# Mutations in a minibinder directed at a cyclic nucleotide-binding domain protein

The target was a cyclic nucleotide-binding domain-containing protein from Actinomycetota, possibly represented here by a single domain. The site comprised its N-terminal region, nearby helices and an adjoining strand. All structures, and all gains, losses and neutral effects, were computed rather than measured.

Target sequence: MRIKKEIGHSLVKALGSVPGFSSLDDRDLLQIVGVSMNLHWPTGGVVFTEGATAEGLYIVLSGCVRILVGPRDGETEVASIGPGEFFGELSLLEDRTHSKNARATEDSELMILPKEAFRRLLDADAVLAKHFSEKVEERLHENQARRTAGA

Starting 90-residue binder: SSDYSFKPFLQGEFLHEAFEKGVMDADEYFEEAKKLVLMYKARADEEQMKSLKEEGKLWIEFLSSVEPEDEEEREVNEKIKKYLREVLKL

Folding the sequences together gives this model.
Amino acid sequence: MRIKKEIGHSLVKALGSVPGFSSLDDRDLLQIVGVSMNLHWPTGGVVFTEGATAEGLYIVLSGCVRILVGPRDGETEVASIGPGEFFGELSLLEDRTHSKNARATEDSELMILPKEAFRRLLDADAVLAKHFSEKVEERLHENQARRTAGA
Amino acid sequence: SSDYSFKPFLQGEFLHEAFEKGVMDADEYFEEAKKLVLMYKARADEEQMKSLKEEGKLWIEFLSSVEPEDEEEREVNEKIKKYLREVLKL
């Protein structure tokens, strides 16, 4: 006898609370969880570095990640990403290497949605695609403002 | 909440549920199961390889406990079990 499973997996529920993912139904969330990696970084752990290939969308399940720019001995924080938030989308959507560093500021668990799976998801969901386009524009504007202020 | 990391069997259960709910067909399910194992294996250090082998054993046990609804499910579950044994040297 097969037991009917509720859509109550805590990971699926956590993913459904991510801003921009509210348009996804439980079937889409189930697929995303199944195809993604869940990894841990200790405090101070390097998630990615400037110049590295963009592998996927990062979603913070727990902990905190700082997004940093500048030389190693003078890095400047440009964002702090907490639970239920994502990062790494700019490099994916612009199809280029990371332009910033990402480092965990505390023990963190992250879900990594692979690049190809993320792109298929955006191709299928115009509301989600719009959300990520708006986030990209917002973050590009912030990058430009930071560069002109530093000049 | 802190127990999600480096647990490919947890995600293997989600893949199996996706297949049973018709979100994936059998070929997609098998391909995604292979990709998942390979992604974790590619990142695993020596200690994480031990953990990955334990996760592989749990995944095989799970698939062995399932009563397949039809021959397609039986065949894909057997293919996944075979792949896990082979790639993880179980």

Each design was made from, and compared with, the best binder so far, termed the working design.

## M to I at position 24

The M to I variant at position 24 was a weaker predicted binder than the working design and was dropped. This loop methionine had rested against target Q31, whereas the shorter, branched isoleucine made no lasting contact, perhaps for lack of reach.

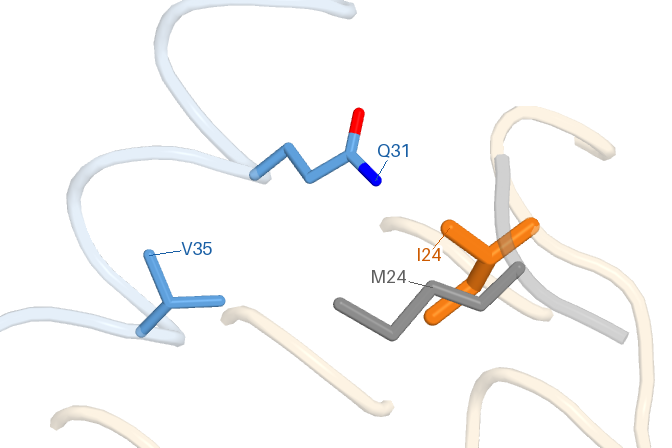
M to I at position 24 near target Q31 and V35, with the old side chain gray, the new one orange and target residues blue. Each close-up shows one of several predicted models, with close polar atoms joined by dashes; the text goes by what most predictions agree on, which may be fewer bonds.

## S to Y at position 1

In the modelled complex, S to Y at position 1 bound less favorably and was not kept. The terminal serine had grazed target E109, and tyrosine found no stable partner. The binder also shifted, so the cost may have been indirect.

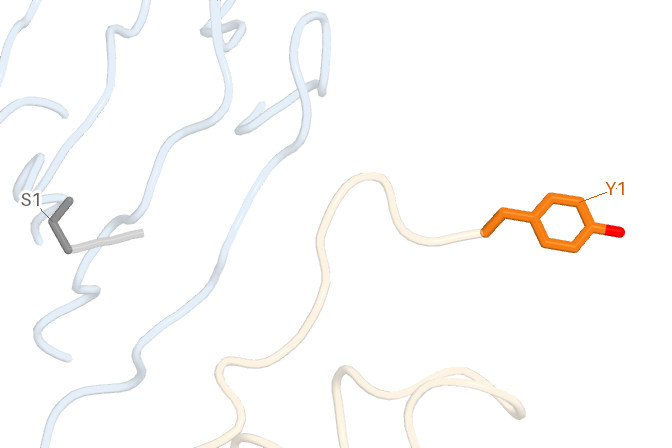
S to Y at position 1, with the old binder overlaid on the new pose.

## R to M at position 43

R to M at position 43 produced much looser predicted binding and was discarded. In binder helix 2, arginine had lain against target M37 and L39 and formed a salt bridge with E55. Uncharged methionine retained only the M37 contact.

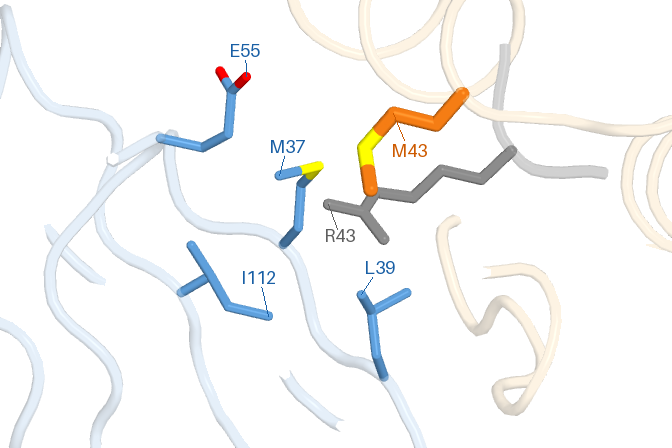
R to M at position 43 with target M37, L39, E55 and I112.

## F to Y at position 14 and E to L at position 73

Together, F to Y at position 14 and E to L at position 73 left predicted binding essentially unchanged and were not adopted. In binder helix 1, tyrosine preserved the ring's packing against target H9, L11, V12, L30 and V33, adding a hydrogen bond to the L11 backbone. Neither residue at position 73 engaged the target consistently.

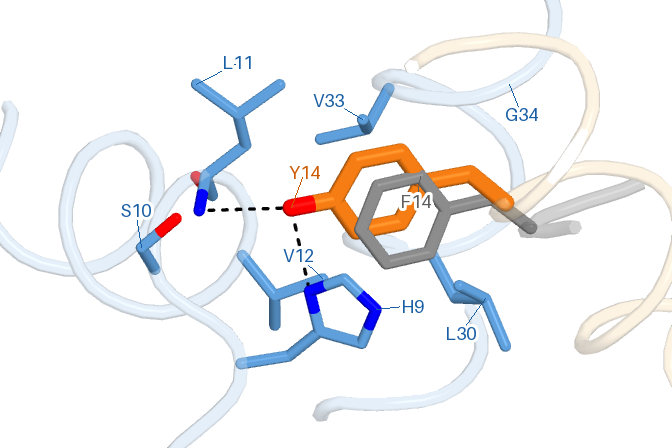
F to Y at position 14 among target H9, L11, V12, L30 and V33.

## E to L at position 67

With E to L at position 67, predicted affinity stayed about level, and the working design stood. Neither side chain at this loop position held a target contact.

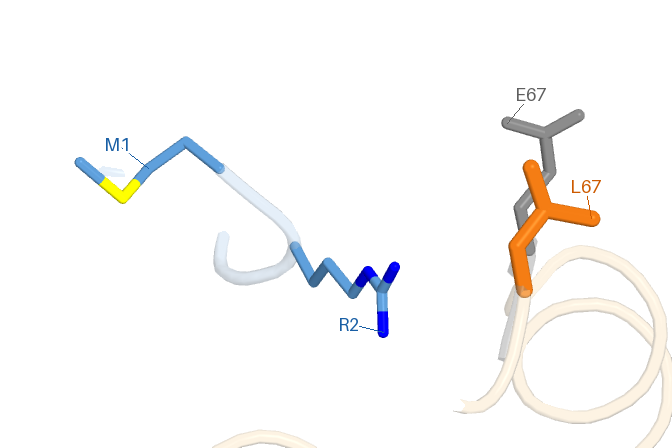
E to L at position 67 near target M1 and R2.

## E to D at position 69

With E to D at position 69, the modelled complex seemed just as tightly bound, and glutamate was retained. Shortening this acidic loop residue removed only a marginal contact with target R2.

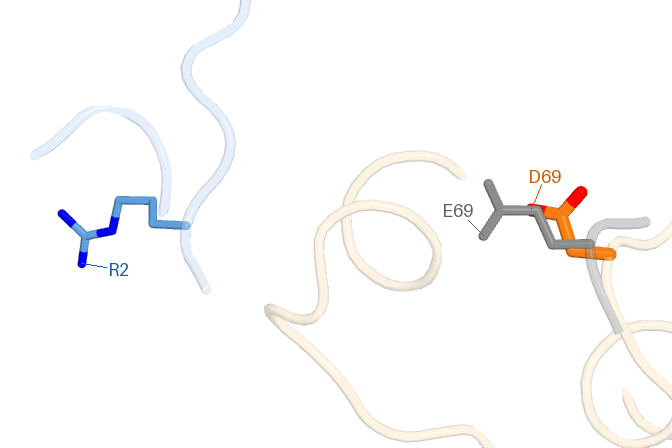
E to D at position 69 near target R2.

## Q to R at position 11 and L to M at position 36

The variant with Q to R at position 11 and L to M at position 36 was a far weaker predicted binder and was rejected. Glutamine in binder helix 1 had hydrogen-bonded to the target S36 backbone. Arginine added bonds to V33 and N38 and further packing, while position 36 remained peripheral. The pose shifted, and the richer contacts did not explain the loss.

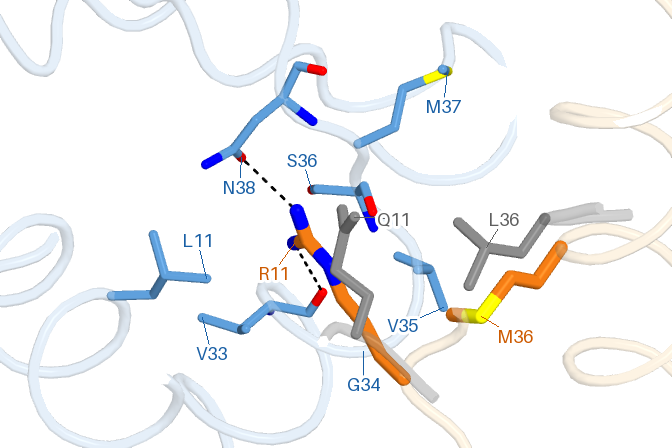
Q to R at position 11 and L to M at position 36 with target L11 and V33 through N38.

## D to E at position 3

In the model, D to E at position 3 bound about as favorably as the working design and was not kept. The N-terminal loop residue exchanged a glancing contact with target E109 for equally faint ones around W41 and V46.

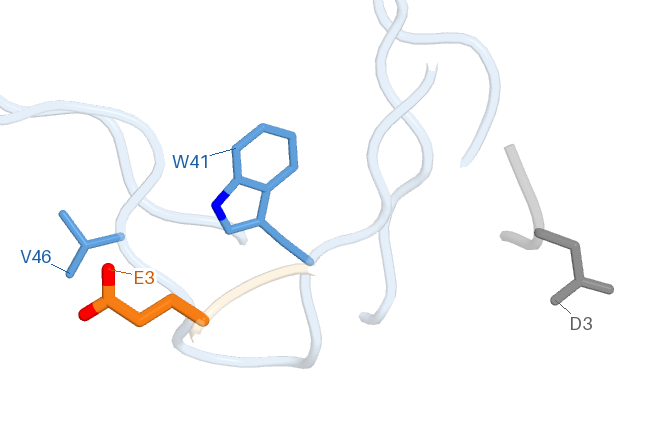
D to E at position 3 near target W41 and V46, with the old binder overlaid.

## S to R at position 5 and G to A at position 56

S to R at position 5 with G to A at position 56 produced tighter predicted binding, and this became the working design. Serine had packed against target L39, H40 and E109, whereas arginine paired with H40 backbone to backbone. In the shifted pose, binder D3 bonded to the target V46 backbone, and binder Y4 moved onto target L39 and W41.

Similar rearrangements had appeared in designs that did not improve, so these alone were an incomplete explanation. Binder A56 lacked target contacts but may have steadied helix 3, since alanine favors helices more than glycine does. Neither mutation was tested alone.

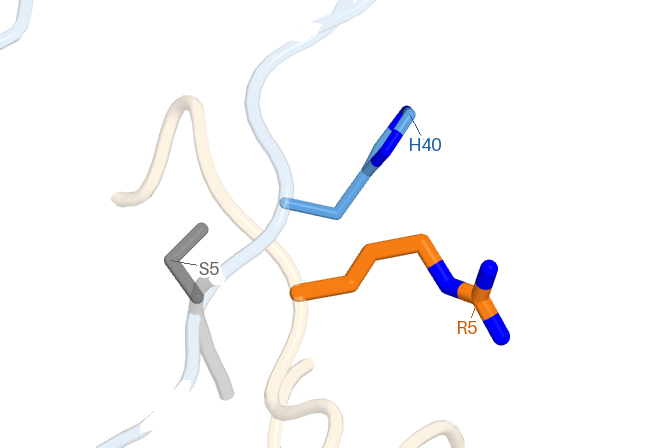
S to R at position 5 beside target H40, with the old binder overlaid.

## F to R at position 6 and E to Y at position 28

F to R at position 6 with E to Y at position 28 greatly impaired predicted binding and was dropped. The loop phenylalanine had covered target M37 and L39, while arginine lay against N38 and L39. Tyrosine in binder helix 2 traded a salt bridge with target R27 for hydrogen bonds to Q31 and R120. Losing either hydrophobic cover or the charge pair could have contributed.

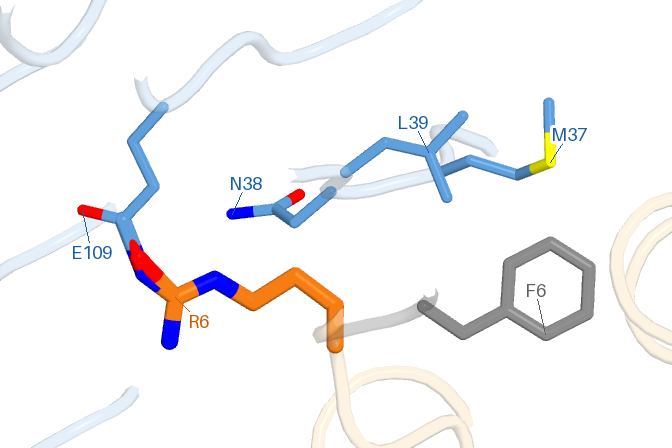
F to R at position 6 with target M37, N38, L39 and E109.

## R to G at position 5 and L to Q at position 10

With R to G at position 5 and L to Q at position 10, predicted affinity fell, and the pair was discarded. Glycine lost the backbone bond to target H40, and glutamine in binder helix 1 touched target I7 instead of H9 and L11. A more flexible loop or poorer nonpolar packing may have been responsible.

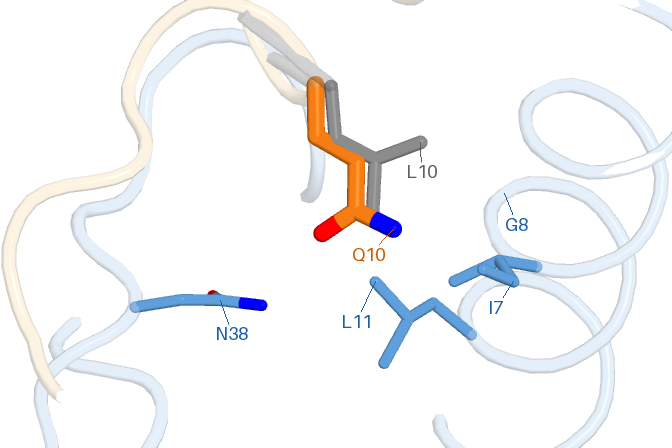
L to Q at position 10 near target I7, G8, L11 and N38, with the old binder overlaid.

## Y to E at position 4 and Q to H at position 11

With Y to E at position 4 and Q to H at position 11, the modelled complex seemed more loosely bound, and neither was kept. Glutamate only brushed target W41, where tyrosine had packed against both L39 and W41. Histidine lost glutamine's hydrogen bonds to the target V33 and S36 backbone. Either loss could have mattered.

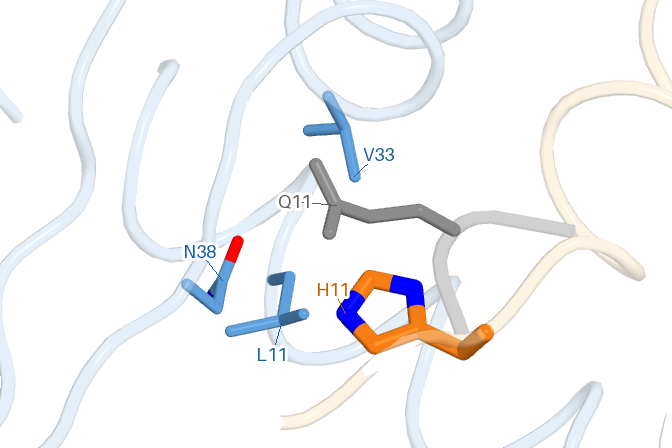
Q to H at position 11 near target L11, V33 and N38, with the old binder overlaid.

## R to K at position 43

The R to K variant at position 43 was a much weaker predicted binder and was rejected. In the working design, arginine now contacted only target M37, and lysine added L39 packing and an E55 salt bridge. However, the pose shifted and binder F6 and K7 lost contacts. Positive charge alone apparently could not substitute for arginine.

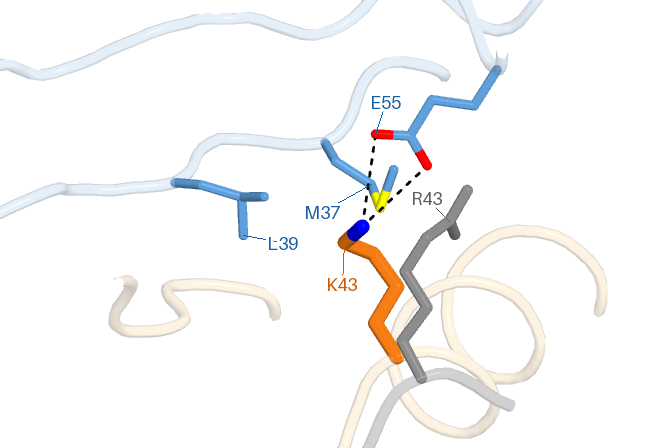
R to K at position 43 with target M37, L39 and E55, with the old binder overlaid.

## Y to D at position 4 and E to G at position 13

In the model, Y to D at position 4 with E to G at position 13 bound less favorably and was dropped. Aspartate gave up the packing against target L39 and W41, and glycine lost contact with H9. A small acid probably suited that hydrophobic surface poorly, although glycine could also have loosened binder helix 1.

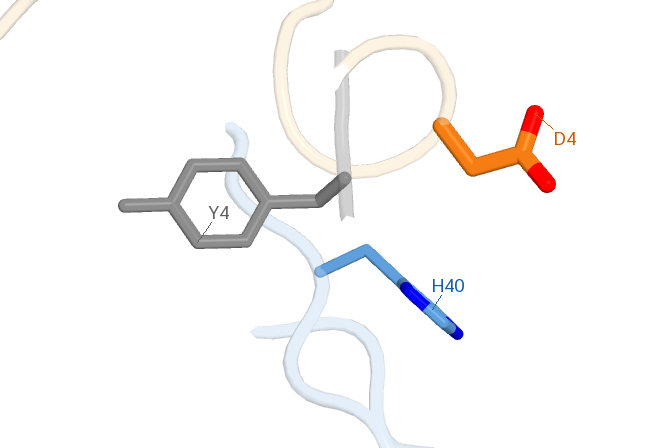
Y to D at position 4 near target H40, with the old binder overlaid.

## R to H at position 43

R to H at position 43 produced far looser predicted binding, and arginine stayed. Histidine kept the target M37 contact, added L39 and hydrogen-bonded to E55, but the binder shifted and its N-terminal loop lost contacts. With methionine and lysine also unfavorable, arginine's length and flat guanidinium group may have mattered, though the local contacts did not show how.

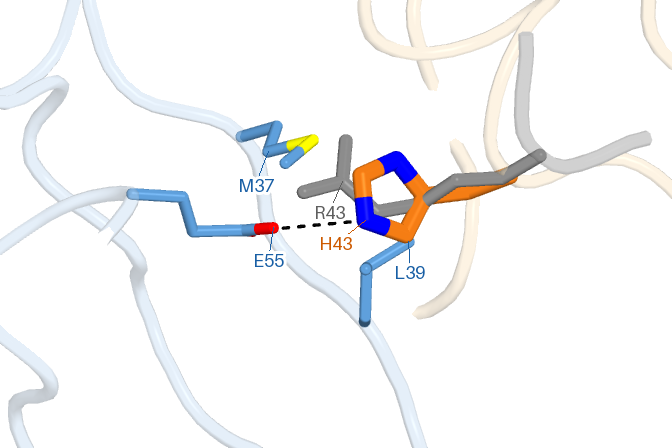
R to H at position 43 with target M37, L39 and E55, with the old binder overlaid.

## Q to E at position 11 and E to D at position 28

Q to E at position 11 with E to D at position 28 sharply reduced predicted binding and was discarded. At position 11, glutamate bonded to target N38 instead of the V33 and S36 backbone; unlike glutamine, it normally cannot donate a side-chain hydrogen bond. The shorter D28 lost the salt bridge with target R27. The two effects were not separated.

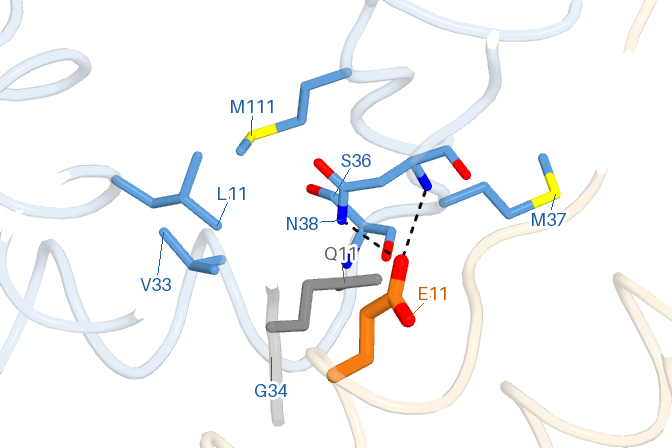
Q to E at position 11 near target V33, G34, S36, M37 and N38.

## E to S at position 73

With E to S at position 73, predicted affinity dropped steeply, and glutamate was retained. In binder helix 4, a salt bridge with target R2 became a hydrogen bond, and neighboring binder E72 also lost its bridge to R2. Leucine had been tolerated here in an earlier double mutant, when E73 had no partner, suggesting that the charge mattered once it engaged R2.

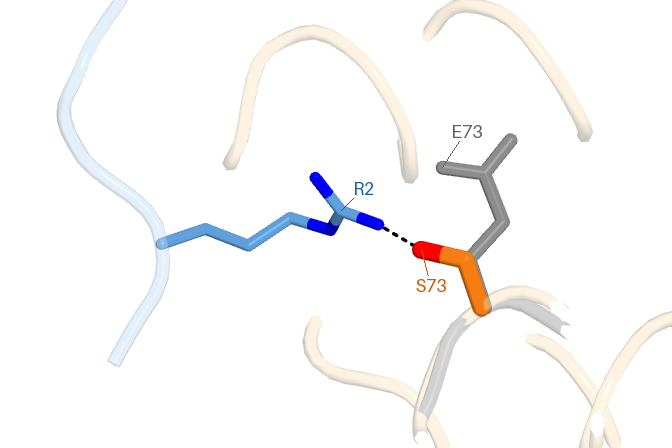
E to S at position 73 beside target R2, with the old binder overlaid.

## M to K at position 39

With M to K at position 39, the modelled complex seemed more tightly bound, and the mutation was carried forward. In binder helix 2, methionine had packed against target V35, S36 and M37. Lysine kept the M37 contact and hydrogen-bonded to the backbone of G34, V35 and S36. Its ammonium group plausibly satisfied carbonyls exposed at the end of that target helix.

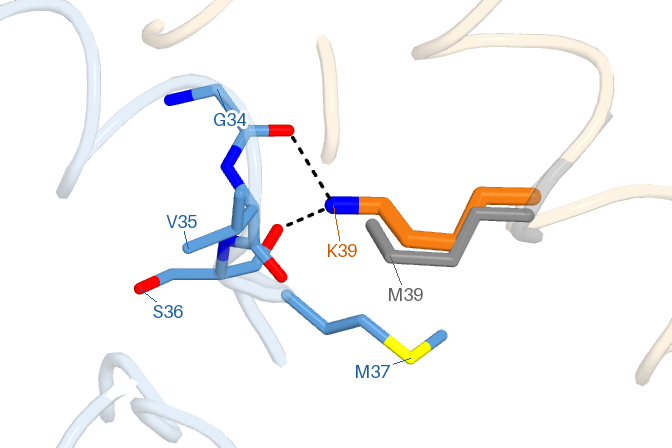
M to K at position 39 with target G34, V35, S36 and M37.

## Final design and interface preferences

The best design combined S to R at position 5, G to A at position 56 and M to K at position 39. It was predicted to bind far better than the starting binder, with a confidently modelled interface.

Final sequence: SSDYRFKPFLQGEFLHEAFEKGVMDADEYFEEAKKLVLKYKARADEEQMKSLKEEAKLWIEFLSSVEPEDEEEREVNEKIKKYLREVLKL

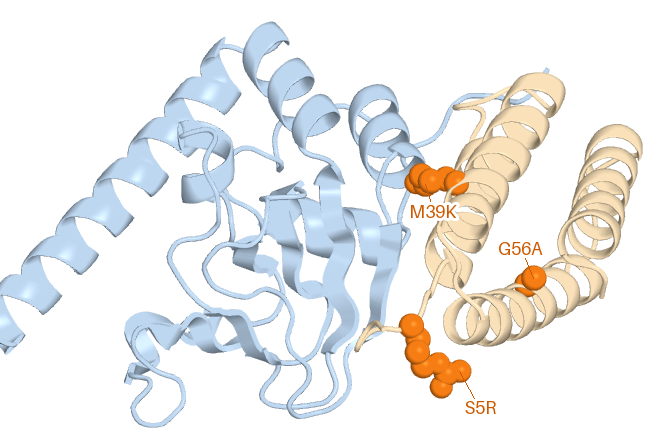
The final complex, with the target pale blue, the binder pale orange and the mutated side chains as orange spheres.

The predictions favored a binder loop paired with the target strand through the backbones of R5 and K7, with aromatic Y4 and F6 covering target M37, L39 and W41. Binder L10 and an aromatic ring at position 14 suited the largely nonpolar patch around target L11, and binder M24 was preferred to isoleucine. Binder Q11 and K39 supplied hydrogen-bond donors to the target backbone from V33 to S36, and acidic E28 and E73 met target R27 and R2.

The clearest changes to avoid were replacing binder R43, even with lysine, and removing the charge of an engaged E73. Acids at position 4 and substitutions at positions 6, 11 and 28 were also disfavored, although only in double mutants. Additional local contacts did not by themselves predict better binding, particularly when the binder shifted.